# Nanobody substitutions at a prenyltransferase interface

Target, a prenyltransferase: MDREKLIETLRKASPAHGDYETNILNGAYDNNWPVWYAAYVVGVLGMEAIKPAKLTRLLIEAYEEHQKQNPDADWPTFYADYIINNLT

Starting nanobody (VHH), numbered sequentially along the chain: QVQLVESGGGVVQAGGSLRLSCAASGSIDYIRSMAWYRQAPGNVRRLVAAIRSGDGSTNYEDSVRGRFTISRDNAENTVSLQMNSLKPEDTAIYYCNVIYKSNGPAPYEESWGQGTQVTVSS

Backbone model:
Amino acid sequence: MDREKLIETLRKASPAHGDYETNILNGAYDNNWPVWYAAYVVGVLGMEAIKPAKLTRLLIEAYEEHQKQNPDADWPTFYADYIINNLT
Amino acid sequence: QVQLVESGGGVVQAGGSLRLSCAASGSIDYIRSMAWYRQAPGNVRRLVAAIRSGDGSTNYEDSVRGRFTISRDNAENTVSLQMNSLKPEDTAIYYCNVIYKSNGPAPYEESWGQGTQVTVSS
């Protein structure tokens, strides 16, 4: 999995998801954001890169670890590194 | 964290115009809306105008509709309020407001500017 492409994809996923929450969910917060982000990333990177269920779990874990370890770190970089380091 | 920097307030005669500006900076993943509120002495802070991301829809307090125009510069994360045909009753402290996402897919946050005084003399 290409680290820089994953970082870029995650960085773009947030504003795309924001538009979805704002304009489709009429401003409601999407508590299922890990599923949405996983689908977005798989859609960009391809289904051979990672299974959607595994990526959903890794996104949940990355969120938790980011908040614990360094909430001020650039989150797409932190998440991408976490995902790559935990593929196996 | 987001910092809001407001400008453009001042003293103007009735019938005059002012343009308020507010720039948002810091860790911003997505801005849902930017808005202007105002607070006259002895009153609560009230919405004047707001603009939403996506469709760019706007909302105005009835008393300013047709006189005030809110606009957003996407490249600068800046919101402006063009205030025309100003009246003494428009005298207030005007506050910039932003609803946004910062670092990560965390819940939305709200930030306020320090306020800028607008005084309309007769």
């Amino acid at each position: 999995m290409d680290r820089e492409k994953l970082i870029e994809t995650l960085r773009k996923a947030s504003p795309a998801h924001g538009d979805y929450e704002t304009n489709i969910l009429n401003g409601a917060y999407d508590n299922n954001w890990p599923v949405w982000y996983a689908a977005y990333v798989v859609g960009v990177l391809g289904m051979e890169a990672i299974k959607p269920a595994k990526l959903t779990r890794l996104l949940i874990e990355a969120y938790e670890e980011h908040q614990k370890q360094n909430p001020d770190a650039d989150w797409p970089t932190f998440y991408a590194d976490y995902i790559i380091n935990n593929l196996t | 964290q987001v910092q809001l920097v407001e400008s453009g307030g001042g003293v103007v005669q009735a019938g005059g115009s002012l343009r308020l500006s507010c720039a948002a900076s810091g860790s911003i993943d997505y801005i849902r809306s930017m808005a202007w509120y105002r607070q006259a002495p002895g009153n609560v802070r009230r919405l004047v105008a707001a603009i939403r991301s996506g469709d760019g829809s706007t909302n105005y307090e009835d008393s300013v509709r047709g006189r005030f125009t809110i606009s957003r510069d996407n490249a600068e994360n800046t919101v402006s309020l063009q205030m025309n045909s100003l009246k003494p009753e428009d005298t207030a402290i005007y506050y910039c407001n932003v609803i946004y996402k910062s670092n990560g897919p965390a819940p939305y946050e709200e930030s306020w500017g320090q306020g800028t005084q607008v005084t309309v003399s007769s």

All structures and binding effects described here, however plausible, were computed and not measured.

## CDR3 and the target's aromatic residues

The first variant combined G54->L in the binder's CDR2 with G104->L and P105->D in CDR3. G54 had grazed target D19 and N23, and G104 target W75, while P105 lay against target W33, Y63 and Y79, its backbone hydrogen-bonded to target Y29. The variant was predicted to be strongly affinity-lowering. No reliable binding geometry emerged. Placing a charge among aromatic rings may have been costly, as may enlarging the glycines.

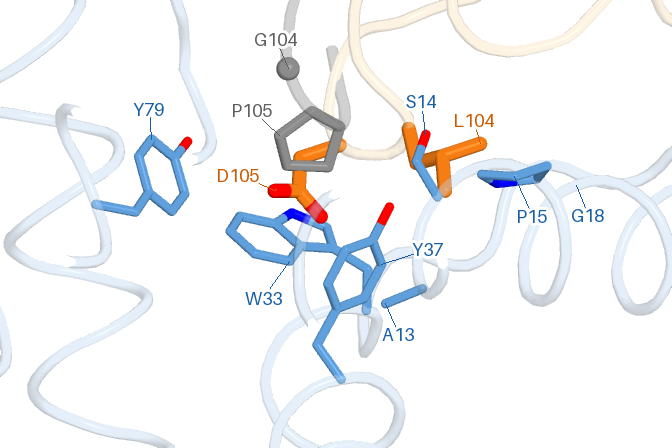
P105->D and G104->L overlaid on the parent pose near target S14, W33, Y37 and Y79, with old side chains gray, new ones orange and target residues blue. Each close-up shows one of several predicted models, with close polar atoms joined by dashes; the text follows the consensus of the predictions, so the two can differ.

P105->L alone replaced the proline among those aromatic residues with a larger hydrophobic side chain. It left the modelled hold on the target looser than that of the parent sequence, still the starting nanobody. The complex could not be placed with confidence, suggesting that hydrophobicity did not make up for proline's compact, rigid ring.

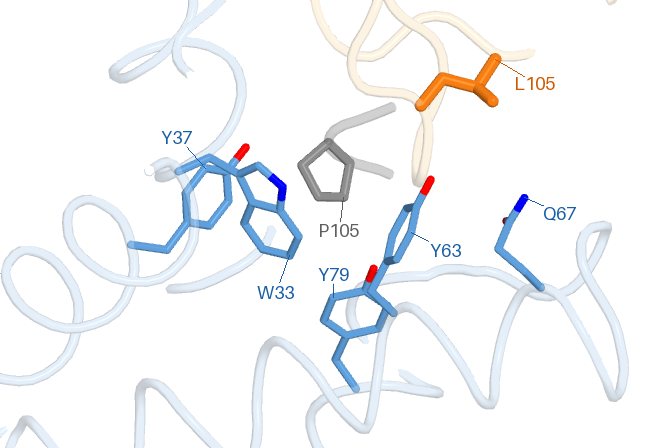
P105->L overlaid on the parent pose near target W33, Y37, Y63 and Y79.

E110->N removed a negative charge from a CDR3 position with no persistent target contact. This binder was a stronger predicted hit and became the parent sequence. N110 also stayed clear of the target, while binder D29 gained a hydrogen bond to target S14 and ceased to lie against target W75. Any benefit was probably indirect, perhaps through loop conformation or reduced repulsion from acidic target residues.

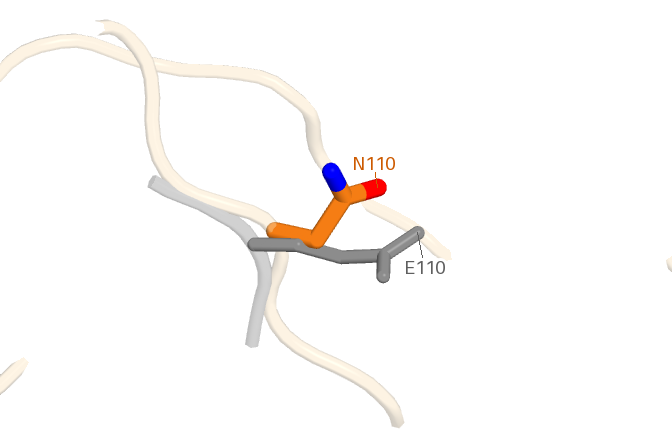
E110->N, with no target residue close enough to be drawn.

N103->D and G104->R were introduced together. In the new parent sequence, N103 only brushed target H66, Q67, P71 and W75, and G104 brushed target S14, Y37 and W75. The pair was computed to be strongly affinity-lowering, with no dependable pose. Arginine may have crowded the glycine site, or aspartate may have been repelled by nearby target D72.

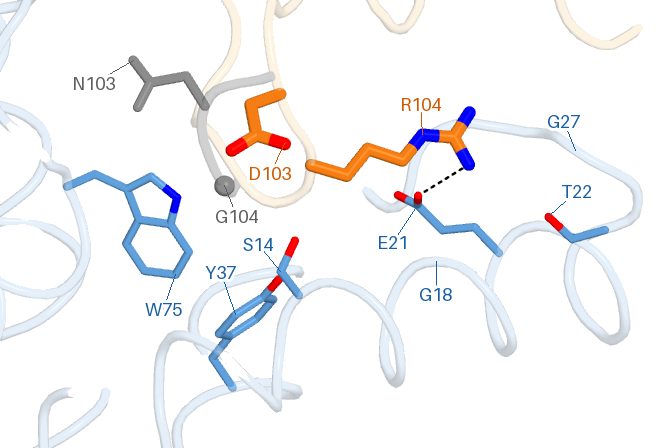
G104->R and N103->D with target S14, E21, Y37 and W75.

P105->L was then tested in the N110 background, where the proline still contacted target Y29, W33, Y63 and Y79. It left the predicted hold much looser. The binding mode was again uncertain, so leucine appeared to fit poorly in both backgrounds.

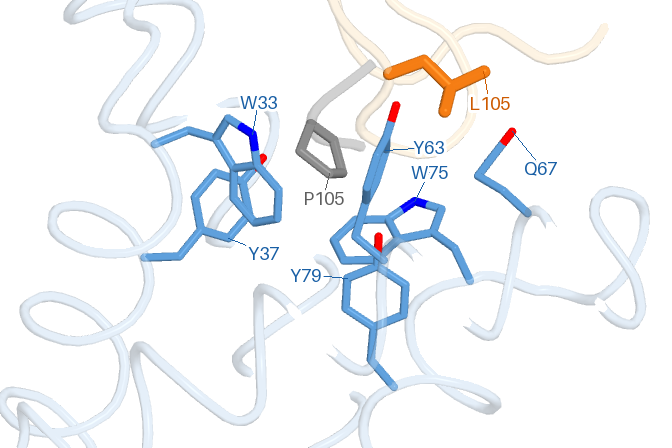
P105->L overlaid on the parent pose among target W33, Y63, W75 and Y79.

The next variant carried D55->A, P105->A and A106->M. D55 in CDR2 had lightly touched target N23, P105 occupied the aromatic pocket, and A106 skimmed target Y29. This binder was a far weaker predicted hit and gave no credible complex. Alanine would fill less of the pocket than proline and stiffen the loop less, although its effect was not isolated.

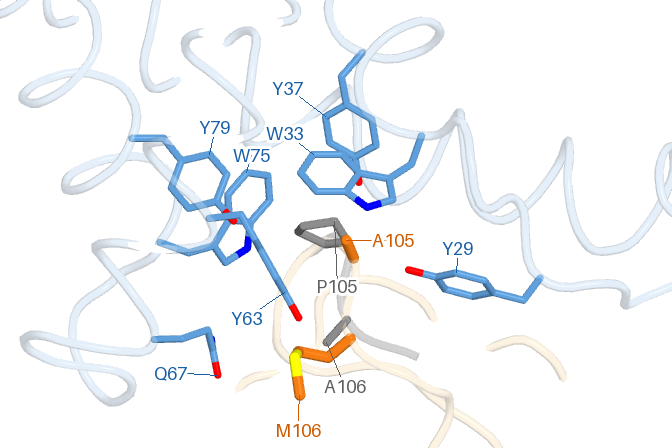
P105->A and A106->M with target Y29, W33, Y63 and Y79.

G104->N alone added a polar side chain where glycine had passed close to target S14, Y37 and W75. The variant was classed as strongly affinity-lowering in the prediction, and its pose was unresolved. As with leucine and arginine, the likely problem was a lack of room or the loss of a backbone turn favored by glycine.

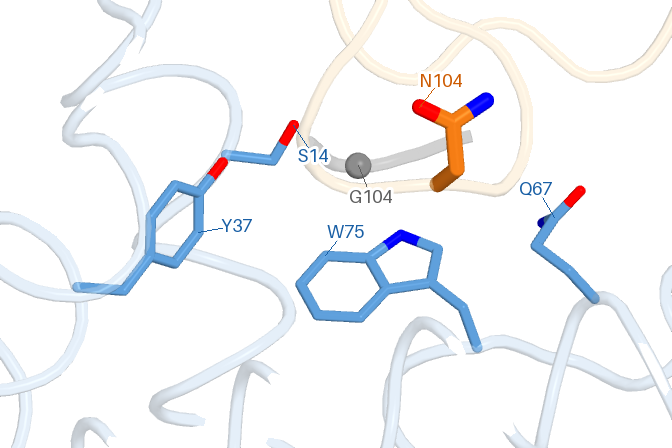
G104->N with target S14, Y37, Q67 and W75.

## The binder loops along the target helix from S14 to N23

Y30->L and R32->V in CDR1 were combined with G104->R, at the glycine near target W75. Y30 had rested on target P15, G18, D19 and T22, hydrogen-bonding to T22 and the G18 backbone. R32 had lain along target T22 and G27, bonding to T22 and the G27 backbone. The substitutions left the computed hold far looser, with no trustworthy pose. Neither aliphatic side chain could supply those hydrogen bonds, but replacing G104 may have been sufficient by itself.

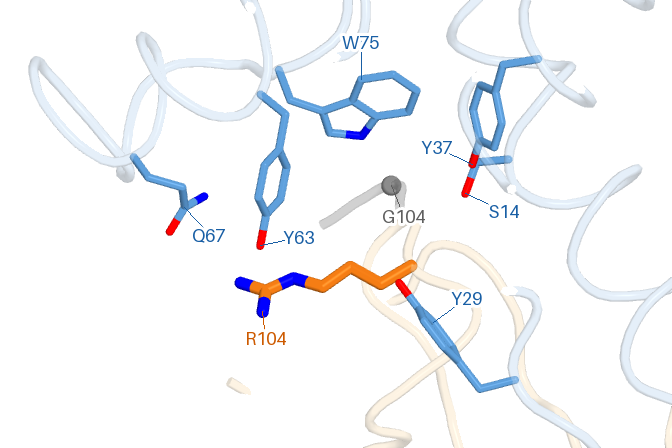
G104->R overlaid on the parent pose near target S14, Y37, Y63 and W75.

D55->E lengthened the acidic CDR2 side chain that grazed target N23. The binder was predicted to be a comparable hit to the parent sequence, which was retained. E55 made no lasting contact, suggesting that this peripheral position contributed little.

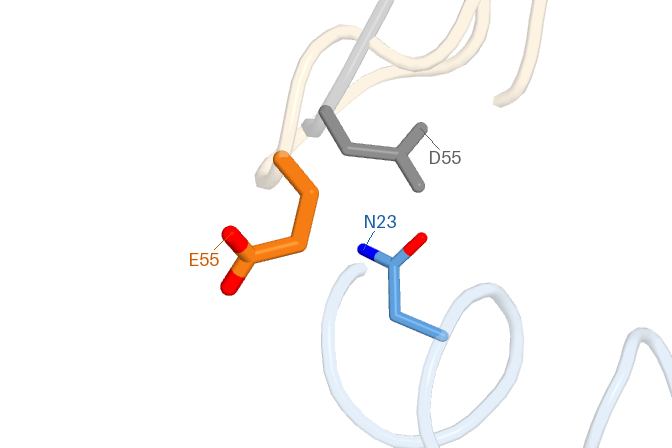
D55->E beside target N23.

D29->E was paired with A106->S. Binder D29 had rested on target S14 and hydrogen-bonded to both S14 and W75, whereas A106 had only skimmed target Y29. The variant was modelled as affinity-lowering. E29 lay against both partners and kept the W75 bond but not the S14 bond, and S106 remained marginal. The longer acid may have fitted less well, though the serine could also have contributed.

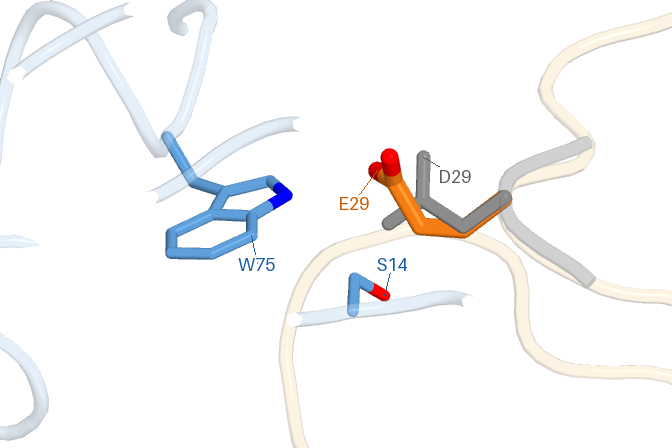
D29->E with target S14 and W75.

G54->A added a methyl group where CDR2 approached target D19 and N23. It left the expected hold looser, and no convincing complex was obtained. Together with the earlier leucine variant, this suggested a tight approach or a backbone conformation suited to glycine.

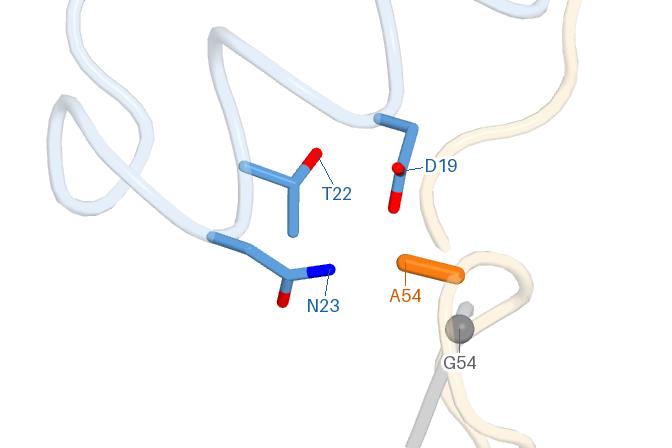
G54->A with target D19, T22 and N23.

D29->T, Y30->R and R32->L changed CDR1 together. The original residues had hydrogen-bonded to the target at S14 and W75, at G18 and T22, and at T22 and G27, respectively. This binder was a much weaker computed hit, without a well-defined pose. Disruption of the loop's polar network was a plausible cause, but no single substitution could be held responsible.

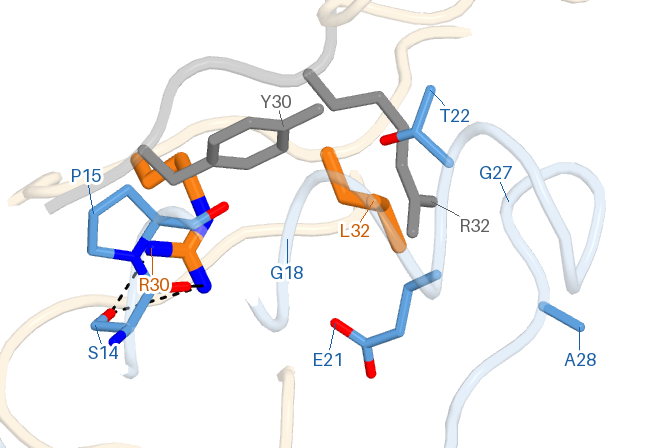
Y30->R and R32->L with target P15, G18, T22 and G27.

Y30->F removed only the hydroxyl from the ring that covered target P15, G18 and D19 and bonded to T22 and the G18 backbone. The variant was predicted to be affinity-lowering, and its placement was uncertain. Because the ring remained, the result implied that the tyrosine's hydrogen bonding mattered in addition to its shape.

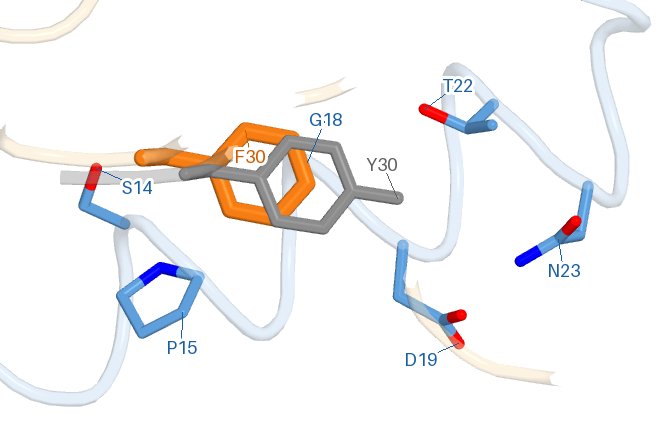
Y30->F with target P15, G18, D19 and T22.

## The flanks of the CDR3 tip and the neighboring loops

N103->R and P107->T altered residues on either side of the tip. N103 had made only glancing contact with target H66, Q67, P71 and W75, and P107 with target Y29. The pair left the predicted hold much tighter, and this variant became the parent sequence.

R103 formed a salt bridge with target D72, while T107 had no stable contact. Binder K101 exchanged its salt bridge with target E21 for hydrogen bonds to target H17 and the S14 backbone. The backbone of binder P105 switched from target Y29 to Y37, and binder D29 lost its bond to target S14. The new charge pair offered a likely explanation, but removing a proline may also have let the loop settle differently.

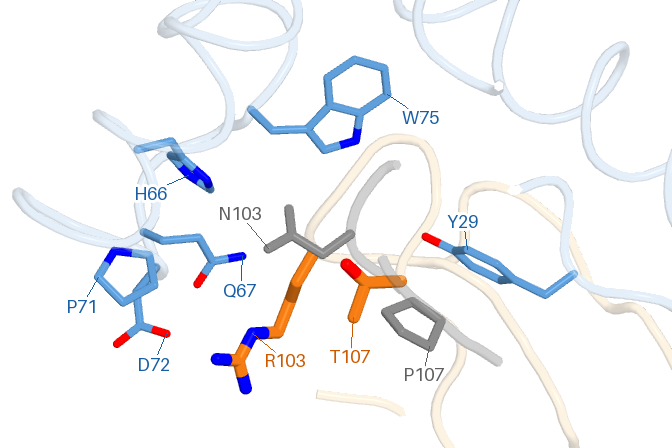
N103->R and P107->T with target Y29, P71, D72 and W75.

D55->S, K101->R and R103->S followed. D55 still grazed target N23, K101 hydrogen-bonded to target S14, H17 and Y37, and R103 paired with target D72. The binder was a weaker modelled hit. S55 remained peripheral, and S103 made only slight contacts, with no salt bridge. R101 kept the S14 bonds and paired with target E21 but lost H17 and Y37, while the backbone of binder A106 gained a bond to target Y29. The new interactions apparently did not compensate for those lost at binder positions 101 and 103.

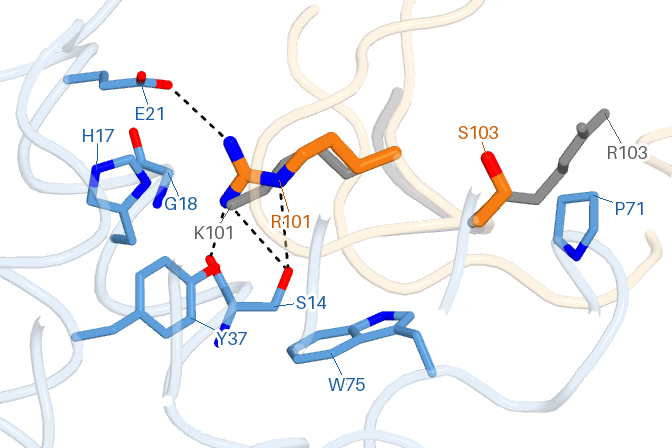
K101->R and R103->S with target S14, H17, E21, Y37 and P71.

Y30->P, R32->K and A106->F were tested next. Y30 had spanned the target helix from P15 to T22, R32 had bonded to the target G27 backbone, and A106 now sat against target Y29 and W33. The variant was computed to be strongly affinity-lowering and yielded no reliable pose. Proline removed the tyrosine's ring and hydroxyl, and phenylalanine may have been too bulky for the alanine site.

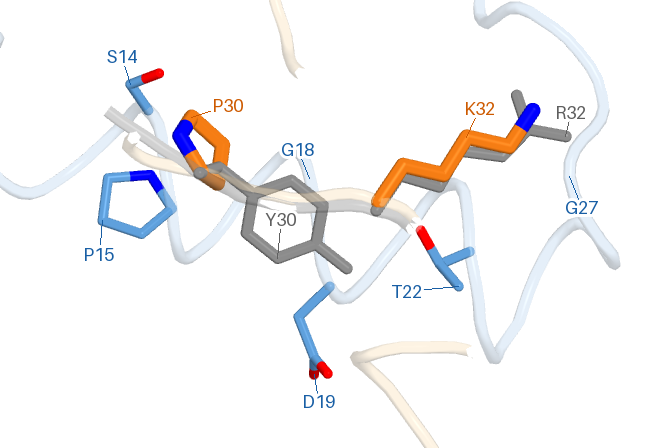
Y30->P and R32->K overlaid on the parent pose near target P15, G18, T22 and G27.

R32->K was also combined with T58->P in CDR2 and Y100->H in CDR3. R32 had lain against target G27 and bonded to its backbone, while T58 and Y100 had no persistent target contact. These substitutions left the predicted hold tighter and were carried into the parent sequence.

K32 preserved the G27 bond, so lysine alone was unlikely to explain the preceding result. P58 and H100 remained out of contact. Binder D29 regained its bond to target S14, binder K101 settled against that serine, and the backbone of binder A106 bonded to target Y29, while binder R52 lost its bond to the target T22 backbone. The loops may have been subtly repositioned, but the contacts did not reveal which substitution helped.

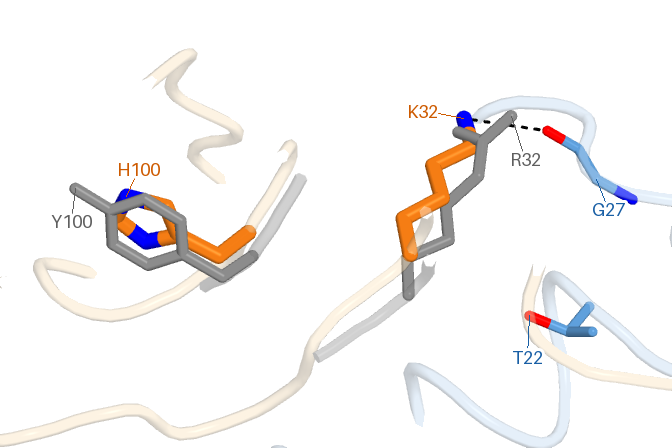
R32->K and Y100->H with target T22 and G27.

## The aromatic pocket and its rim

P105->S put a small polar residue in place of the proline, which now nestled among target W33, Y37, W75 and Y79 with its backbone bonded to Y37. This binder was a far weaker predicted hit, and its pose could not be established. As with the other replacements, the ring's fit and backbone restraint were probably both lost.

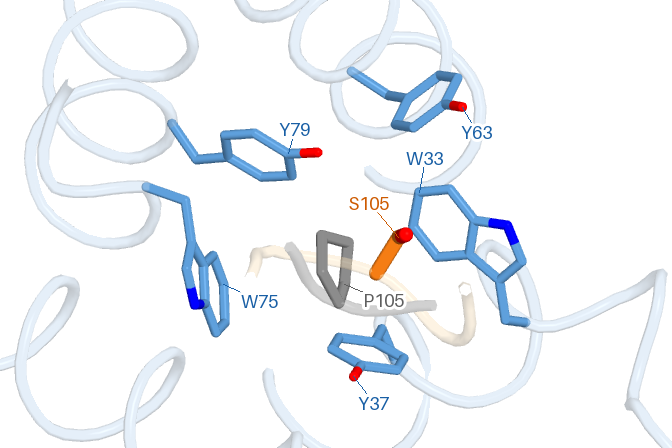
P105->S among target W33, Y37, W75 and Y79.

D29->E, P105->A and Y108->F were introduced together. Binder D29 had bonded to target S14 and W75, P105 filled the pocket, and Y108 lay against target E21 and Y29 while hydrogen-bonding to E21. The variant was modelled as strongly affinity-lowering, with no dependable complex. Loss of the proline could have accounted for this, leaving the importance of the Y108 hydroxyl unsettled.

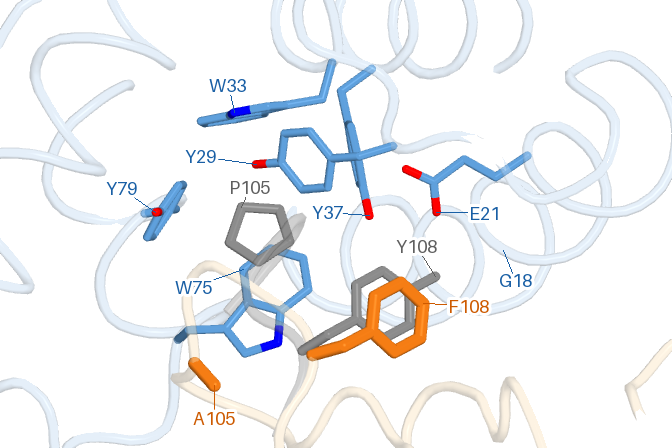
P105->A and Y108->F overlaid on the parent pose near target E21, Y29, W33 and W75.

## The complete interface

The best design carried R32->K, T58->P, Y100->H, N103->R, P107->T and E110->N. Its interface was modelled with confidence, and it was predicted to bind far better than the starting nanobody.

Final sequence: QVQLVESGGGVVQAGGSLRLSCAASGSIDYIKSMAWYRQAPGNVRRLVAAIRSGDGSPNYEDSVRGRFTISRDNAENTVSLQMNSLKPEDTAIYYCNVIHKSRGPATYENSWGQGTQVTVSS

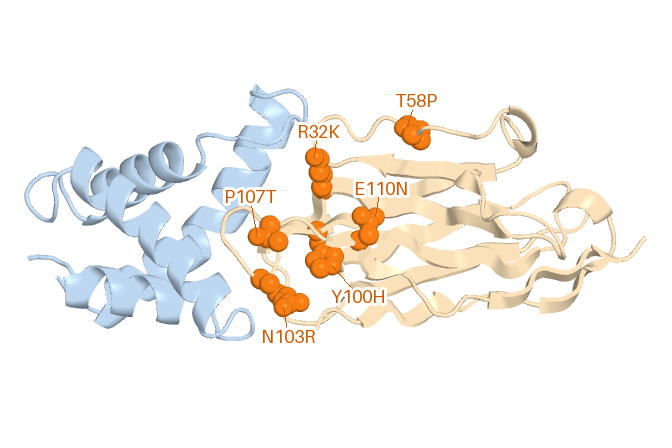
The final complex, with the target pale blue, the binder pale orange and side chains that differ from the start shown as orange spheres.

The predictions favored a proline at binder position 105, seated among target W33, Y37, W75 and Y79, with glycine at 104 and a small alanine at 106 against target Y29 and W33. Around this core, the best design used a long cationic side chain at 103 to reach target D72, lysine at 101 to bond to target S14, H17 and Y37, and tyrosine at 108 against target E21. Support for these flanking residues came from contacts and combined substitutions only.

In CDR1, the predictions favored tyrosine at 30, with its ring on the target helix and its hydroxyl available for bonding. Aspartate at 29 appeared to suit target S14 and W75, and either lysine or arginine at 32 reached the target G27 backbone. Binder position 55 tolerated a conservative change, and removing the acid at 110 was predicted to help without direct contact. The clearest changes to avoid were replacing P105, adding a side chain at G104 or G54, and removing the hydroxyl of Y30.